Minibinder variants against a cyanobacterial response regulator

A loop phenylalanine, set just after a lysine and a proline, marked the site on the target, a Cyanophyceae response regulator with CheY-like receiver, AAA-type ATPase and DNA-binding domains. All structures here were computed, and every verdict on binding came from a predicted interface, with nothing measured.

Target sequence: MNDKLVLVVDDEITVREVVQICLEDLGGWRVLLAPSAQEGLKLAATEQPDAIVLDISMPGMDGFAFLDRLKKNPQSQSIPVVLLTAKALWFTPHQLQQLEVAGAISKPFNSLTLSQMIATMLGWE

Starting minibinder, 79 residues: MKVTERPGGEIIKGDVIIYKNEVIFEDEEVGEELVLVFEILKIPFIYKPKKVIAKYIPKKYQKFIAYHLQVFFKELENQ

Computed backbone of the complex, before any changes:
Amino acid sequence: MNDKLVLVVDDEITVREVVQICLEDLGGWRVLLAPSAQEGLKLAATEQPDAIVLDISMPGMDGFAFLDRLKKNPQSQSIPVVLLTAKALWFTPHQLQQLEVAGAISKPFNSLTLSQMIATMLGWE
Amino acid sequence: MKVTERPGGEIIKGDVIIYKNEVIFEDEEVGEELVLVFEILKIPFIYKPKKVIAKYIPKKYQKFIAYHLQVFFKELENQ
């Protein structure tokens, strides 16, 4: 039940801290935090988390390039991704399917329900 | 709505103040939401008119409470 490892990739320190509480303290999962796309790619490959929560608007590398690199690396290609971004409403269902992500959640998000929303999108419980 | 930390605990109409171990508010709906949040975070508290008092509110949870209330109030304003 509480054996999930979730990687959160977001450049905003406040968001990372709030999301960590949402997923660890309220959701009961283990969380890894990455402040950048480069660190996120490294952790995805080395730690092989059960899911990635990704903000696609990070500086330095856009989230589309991040997703492409994840899918091209055998160590991370099967890890499901949930988007957590201010631009979630800008994606059509077709665009989300082409990105091969499990879903998208808008910022700002409901802190009390975030872990359940993610679990539902991923088919966890 | 603003969620702020202010010396003296004075409240600005429509705002929420997190100061030391207290959360001060005007709206009953905020109070009801705070009770839920404190229960979920497992922070012991006393509920009084227009305030919630804890022995201690960890700094990380102060940030969490502030973020959550800002979202909660945004949803109320959009109704």

On the target, Phe109 shared its loop with Pro108, Ser111 and Leu112. Alongside lay a helical stretch with nonpolar Val18, Ile21, Cys22 and Leu26, bordered by acidic Glu17 and Asp25.

The binder's first helix laid Leu36, Val37 and Ile40 against target Leu112. From its second helix, Phe64 and Tyr67 spanned the target's helix and loop, His68 and Val71 met the loop, and Lys60, Tyr61 and Lys63 engaged the acidic border. All edits were in the binder, each set made on the current lead, initially this starting design.

Design 1 changed Glu33 to Lys, Ile40 to Val and Tyr67 to Arg, and predicted binding was far weaker. Tyr67 had rested on target Val18 and Phe109 and hydrogen-bonded to the latter's backbone, while Ile40 had covered target Leu26 and Leu112. The variant could not be placed reliably, so a poor match between charged arginine and that nonpolar patch was only an inference.

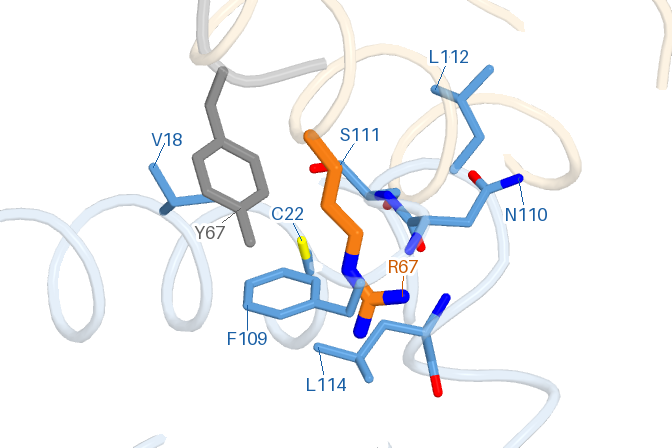
Tyr67 to Arg, overlaid on the earlier pose, with the old side chain gray, the new one orange and target residues including Val18 and Phe109 blue. In every panel, a dashed line is a polar contact in that particular model; some don't hold up in repeat predictions, and the text doesn't count them.

Design 2 combined Tyr61 to Lys, Tyr67 to Val and His68 to Asn, with a strongly negative predicted effect. The original rings had lain against target Ile21, Val18 and Leu112 respectively, and both tyrosines had made hydrogen bonds. No dependable complex emerged, perhaps because so much flat packing surface left the second helix at once.

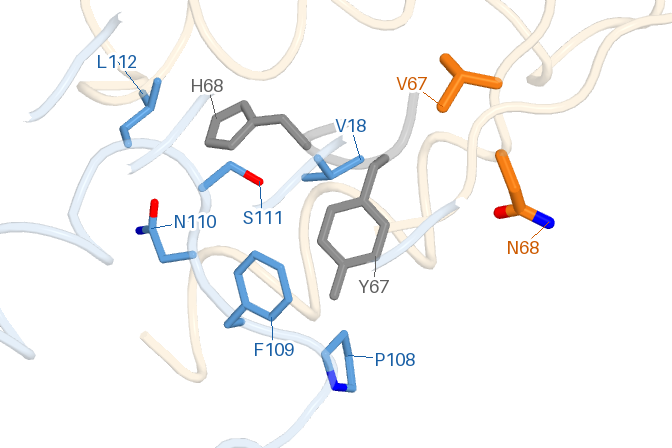
Tyr67 to Val and His68 to Asn, overlaid on the earlier pose, near target Val18, Phe109 and Leu112.

In design 3, Leu41 to Arg, Phe64 to Leu and His68 to Leu were together computed to be highly unfavorable. Leu41 had grazed target Ile21 and Leu26, which Phe64 also contacted, and His68 had leaned on target Leu112. Arginine may have brought charge into an oily region, but the binder's position was too uncertain to tell.

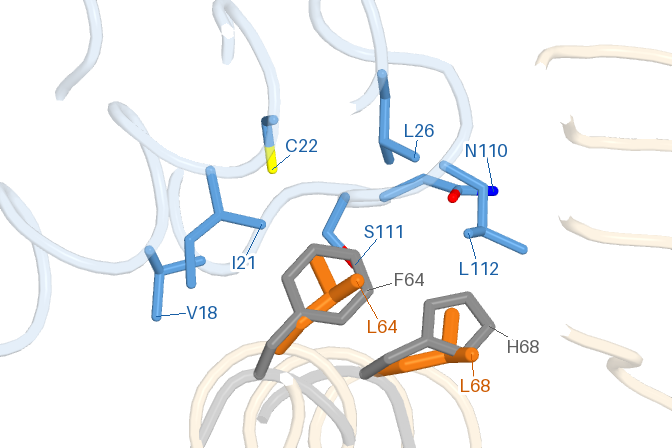
Phe64 to Leu and His68 to Leu, with target Val18, Ile21 and Leu112.

Design 4, with Leu36 to Ile, Phe64 to Tyr and Lys74 to Thr, was predicted to diminish binding sharply. Phe64 had nestled among target Val18, Ile21, Leu26 and Leu112, where an added hydroxyl could be costly to bury. There was no trustworthy binding geometry in which to check this.

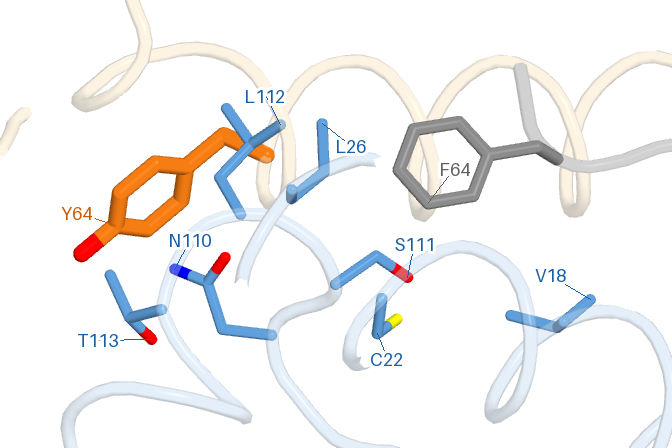
Phe64 to Tyr, overlaid on the earlier pose, among target Val18, Cys22, Leu26 and Leu112.

Design 5 took Lys13 to Val, Leu36 to Lys and Lys74 to Leu. Predicted binding was stronger, and it became the current lead. Position 36 gave up its packing against target Leu112, Leu74 began to brush target Pro108, and binder position 13, on a strand, still had no lasting contact. These small shifts did not clearly explain the gain.

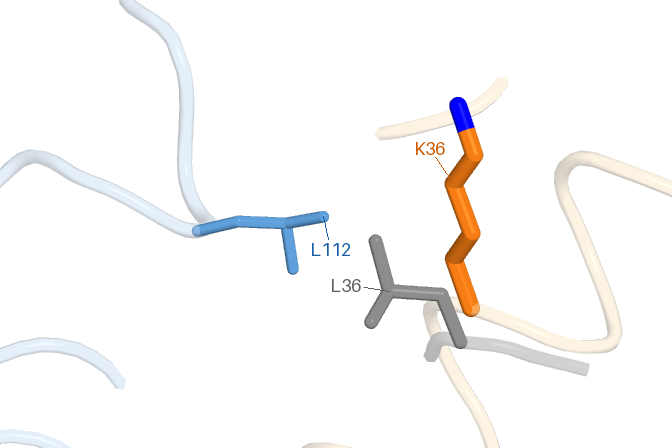
Leu36 to Lys beside target Leu112.

For design 6, carrying Ile40 to Leu, Tyr61 to Gln and Phe64 to Ile, predicted binding was much weaker. Ile40 and Phe64 had both met target Leu26 and Leu112, while Tyr61 had covered target Ile21 and hydrogen-bonded to target Asp25. Reshaping them together may have spoiled the fit, though the variant gave no reliable contacts to inspect.

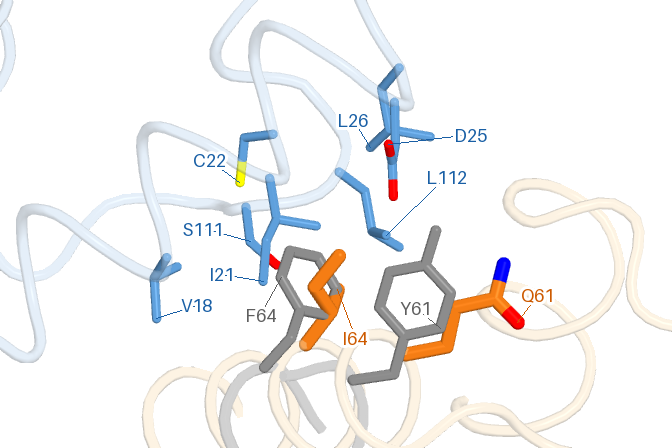
Phe64 to Ile and Tyr61 to Gln, with target Ile21, Asp25 and Leu26.

Design 7 introduced Val16 to Ile, Gly31 to Ala and Lys60 to Arg, and the predicted effect was negative. Arginine preserved the lysine's packing on target Ile21 and its salt bridge to target Asp25. Neither of the other positions held the target before or after, so the contacts left the decline unexplained.

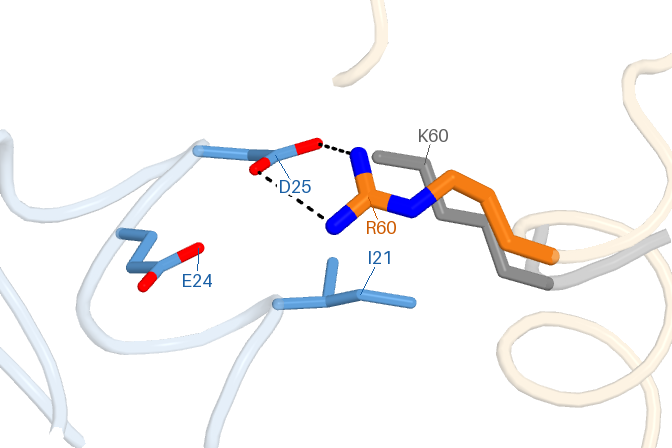
Lys60 to Arg near target Ile21, Glu24 and Asp25.

Design 8 brought Glu33 to Ile, Ile40 to Ala and Val71 to Ala, which were predicted to boost binding greatly and were all carried forward. Position 33 lost a faint contact with target Leu112, Ala40 only skimmed target Leu26 and Leu112, and Ala71 still sat on target Pro108. Meanwhile Phe64 reached target Cys22 and His68 reached target Ser111. The smaller side chains may have let the second helix settle closer.

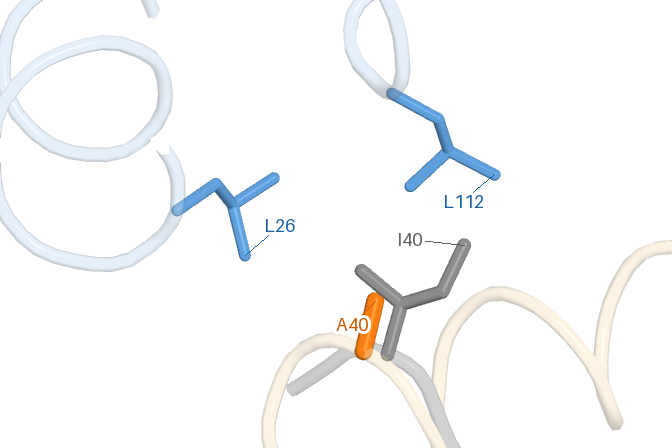
Ile40 to Ala opposite target Leu26 and Leu112.

Design 9 changed Ile33 to Glu, Phe64 to Leu and Gln70 to Met. The set was computed to be favorable, making this the current lead. Leu64 kept target Val18, Ile21 and Ser111 but no longer reached Cys22, Leu26 or Leu112. Met70 added nonpolar packing on target Pro108, and position 33 stayed out of contact. Elsewhere, Leu41 met target Leu26, Tyr67 extended to target Pro108, and His68 hydrogen-bonded to the backbone of target Ser111. Leu64 had also appeared in design 3, so its value apparently depended on the residues around it.

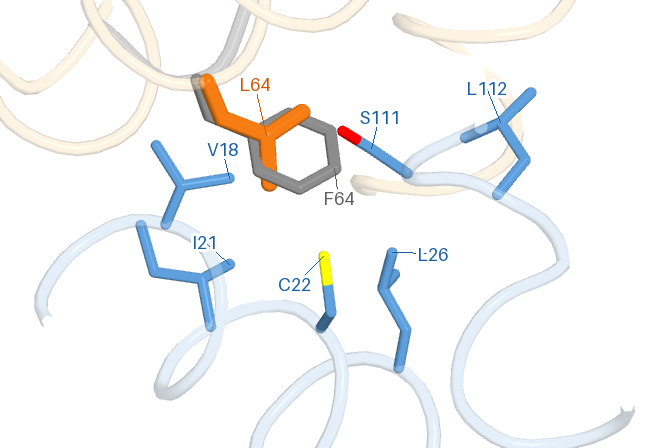
Phe64 to Leu among target Val18, Ile21, Leu26 and Ser111.

With Lys63 to Trp, His68 to Tyr and Met70 to Trp, design 10 had weaker predicted binding. Trp63 traded a salt bridge with target Glu17 for contact with target Thr14. Tyr68 lay along the target loop without the Ser111 hydrogen bond, and Trp70 remained on target Pro108. The Lys60 salt bridge and the packing by Val37 and Leu41 also vanished, suggesting that larger rings did not repay the interactions they displaced.

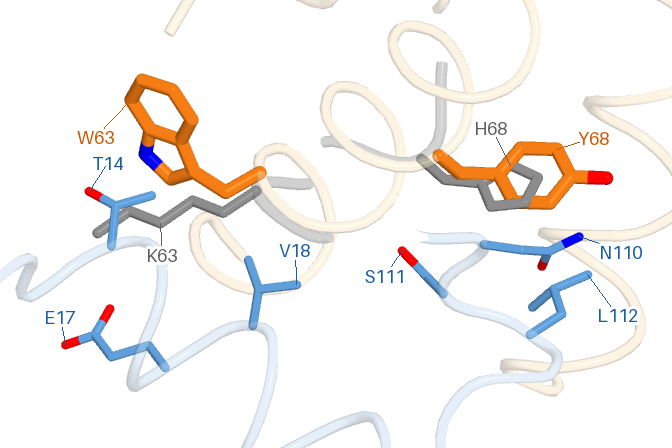
His68 to Tyr and Lys63 to Trp, with target Thr14, Glu17 and Ser111.

In design 11, Val37 to Leu, Ala40 to Ile and Tyr67 to Met had a large negative predicted effect. Leu37 and Ile40 both pressed on target Leu112, while Leu41 came off target Leu26. Met67 left target Pro108 and picked up target Thr14 and Val15. Although His68 gained a hydrogen bond to target Ser111, added bulk on the first helix or loss of the rigid ring may have mattered more.

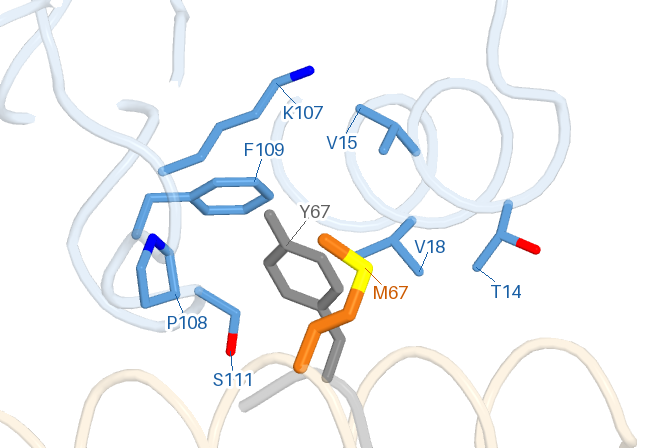
Tyr67 to Met near target Thr14, Val15, Val18, Pro108 and Phe109.

Design 12 joined Leu41 to Phe, Leu64 to Val and Ala71 to Ile, and was computed to be very unfavorable. Phe41 broadened its contact with the target helix, and Tyr67 regained its backbone hydrogen bond. However, Val64 held only target Ile21, Ile71 lost target Phe109, His68 left target Ser111, and Met70 left target Pro108. Short valine and bulkier isoleucine, both β-branched and less suited to helices, may have unseated the second helix from the loop.

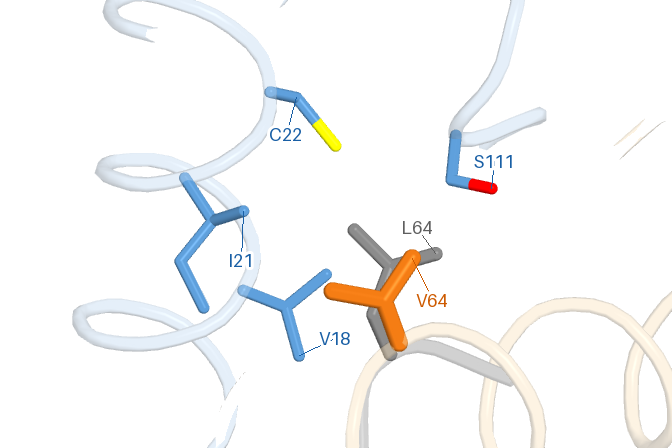
Leu64 to Val with target Val18, Ile21, Cys22 and Ser111.

Ala40 to Phe, Tyr61 to Phe and Leu64 to Val made up design 13, whose predicted binding was far weaker. Phe40 leaned on target Leu112. Phe61 reached target Leu26 but lacked the hydroxyl that had bonded to target Asp25. Val64 again lost target Val18 and Ser111, and His68 again parted from that serine, consistent with valine being too short to span the site.

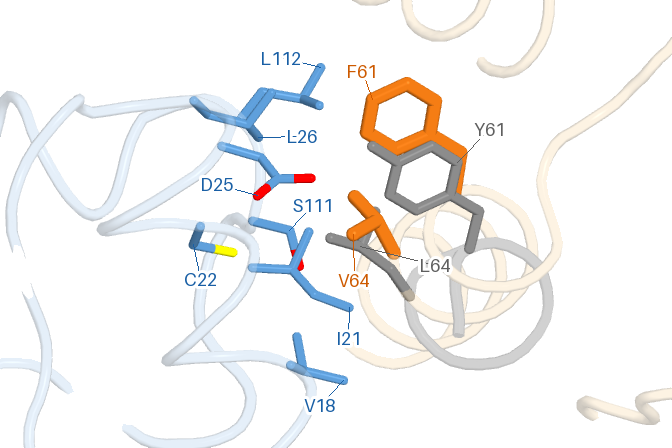
Leu64 to Val and Tyr61 to Phe beside target Val18, Ile21, Asp25 and Leu26.

Design 14 changed Val37 to Phe, Tyr67 to Met and His68 to Leu, and was predicted to diminish binding severely. Phe37 stayed on target Leu112, Met67 kept the tyrosine's partners, and the Leu64 backbone gained a hydrogen bond to target Ser111. The Leu68 side chain, however, could not replace histidine's bond to that serine. Nonpolar contact alone seemed a poor substitute for the shape and polarity of the rings.

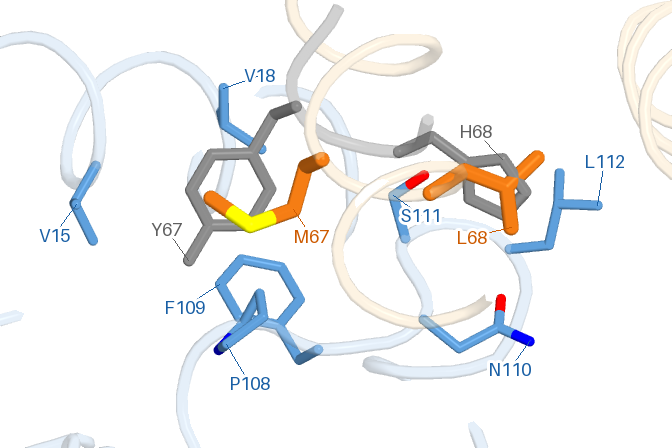
Tyr67 to Met and His68 to Leu, with target Val18, Phe109, Ser111 and Leu112.

For design 15, the predicted effect of Leu64 to Asn, Ala71 to Ile and Leu74 to Phe was strongly negative. Leu64 had covered target Val18 and Ile21, and Ala71 and Leu74 had rested on target Pro108. No convincing arrangement of the complex remained, plausibly because of a polar amide in the nonpolar center or crowding at the proline.

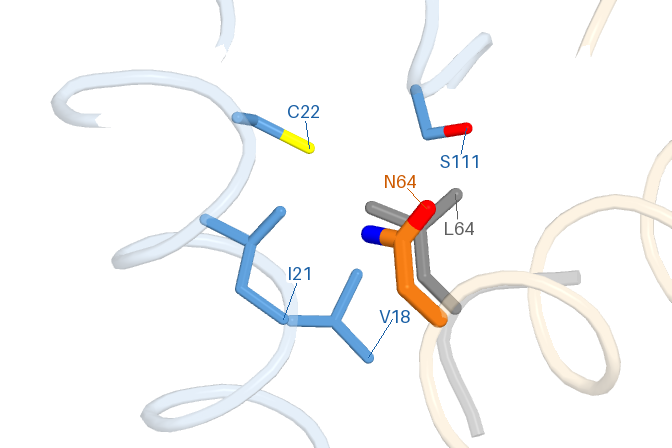
Leu64 to Asn facing target Val18, Ile21, Cys22 and Ser111.

Design 16 carried Lys36 to Tyr, Lys60 to Arg and Tyr67 to Ala. Predicted binding was much weaker. Contacts at positions 36 and 60 were unchanged, but Ala67 retained only target Val18, abandoning Pro108 and Phe109. Leu41 and Leu64 also shed contacts with the target helix. Removal of the ring was the likeliest cause, though it was not tested alone.

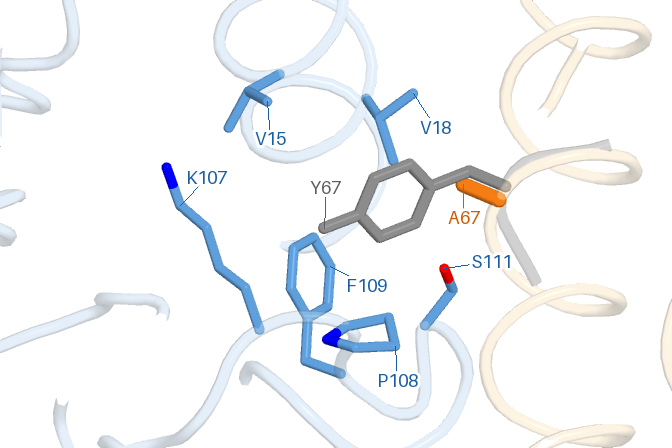
Tyr67 to Ala near target Val18, Pro108 and Phe109.

Design 17, with Gly14 to Asn, Leu64 to Phe and Ala71 to Val, was computed to be unfavorable. Asn14, in a binder loop, made no lasting contact. Phe64 recovered target Cys22, Leu26 and Leu112, yet Val71 lost target Phe109, Leu41 lost target Leu26, and His68 lost its hold on target Ser111. Wider contact at one position appeared to come at its neighbors' expense.

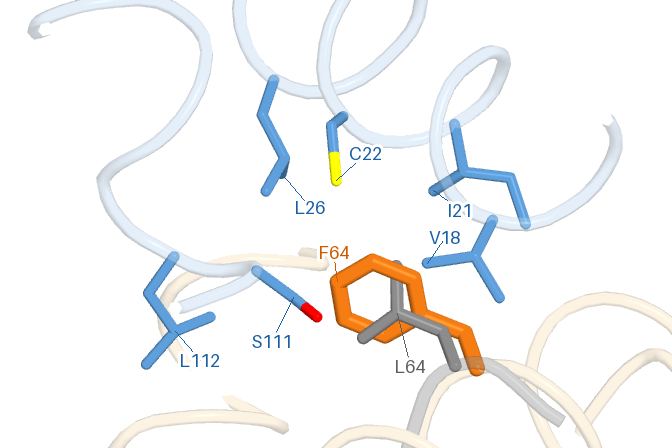
Leu64 to Phe among target Cys22, Leu26, Ser111 and Leu112.

In design 18, Lys60 to His, Tyr67 to Val and Leu74 to Phe were predicted to diminish binding greatly. His60, shorter than lysine and mostly neutral, kept target Ile21 but formed no salt bridge with target Asp25. Phe74 stayed on target Pro108 while Val67 and Met70 both came away from it, so the interface probably suffered on both flanks.

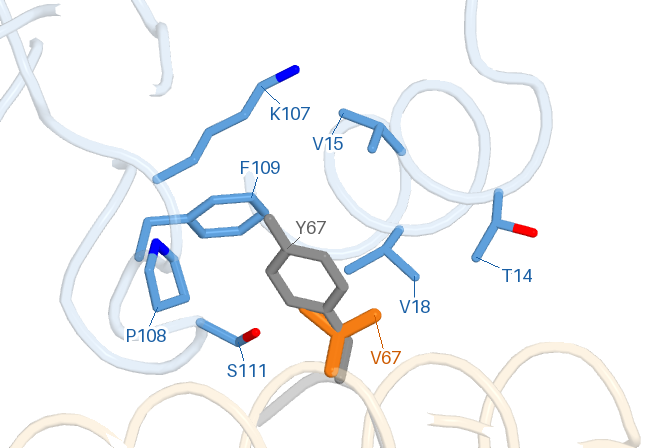
Tyr67 to Val with target Val18, Pro108 and Phe109.

The best overall was design 9, with far stronger predicted binding than the start and a confidently modelled interface. It retained Lys13 to Val, Leu36 to Lys, Ile40 to Ala, Phe64 to Leu, Gln70 to Met, Val71 to Ala and Lys74 to Leu.

Final sequence: MKVTERPGGEIIVGDVIIYKNEVIFEDEEVGEELVKVFEALKIPFIYKPKKVIAKYIPKKYQKLIAYHLMAFFLELENQ

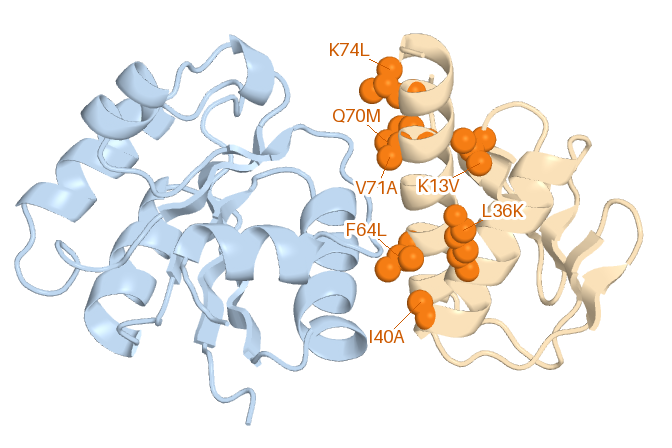
The final complex, with the target pale blue, the binder pale orange and side chains that differ from the start as orange spheres.

Because edits always came in groups, the preferences at single positions remained inferences. The predictions favored an interface carried by the binder's second helix, with tyrosine at 67 across target Val18, Pro108 and Phe109, and histidine at 68 bonded to the backbone of target Ser111. Every design that replaced either had weaker predicted binding. Position 64 suited a nonpolar side chain long enough to reach both Val18 and Ile21 on the target, with leucine in the best design and phenylalanine workable.

Around that center, the predictions favored Lys60 and Tyr61 at target Asp25, Lys63 at target Glu17, and nonpolar Met70 and Leu74 with a small Ala71 over target Pro108. On the first helix they favored a small Ala40, with Val37 on target Leu112 and Leu41 on target Leu26. They disfavored designs with polar or β-branched residues at 64, added bulk at 40 or 71, or broken salt bridges and hydrogen bonds along the target's acidic border.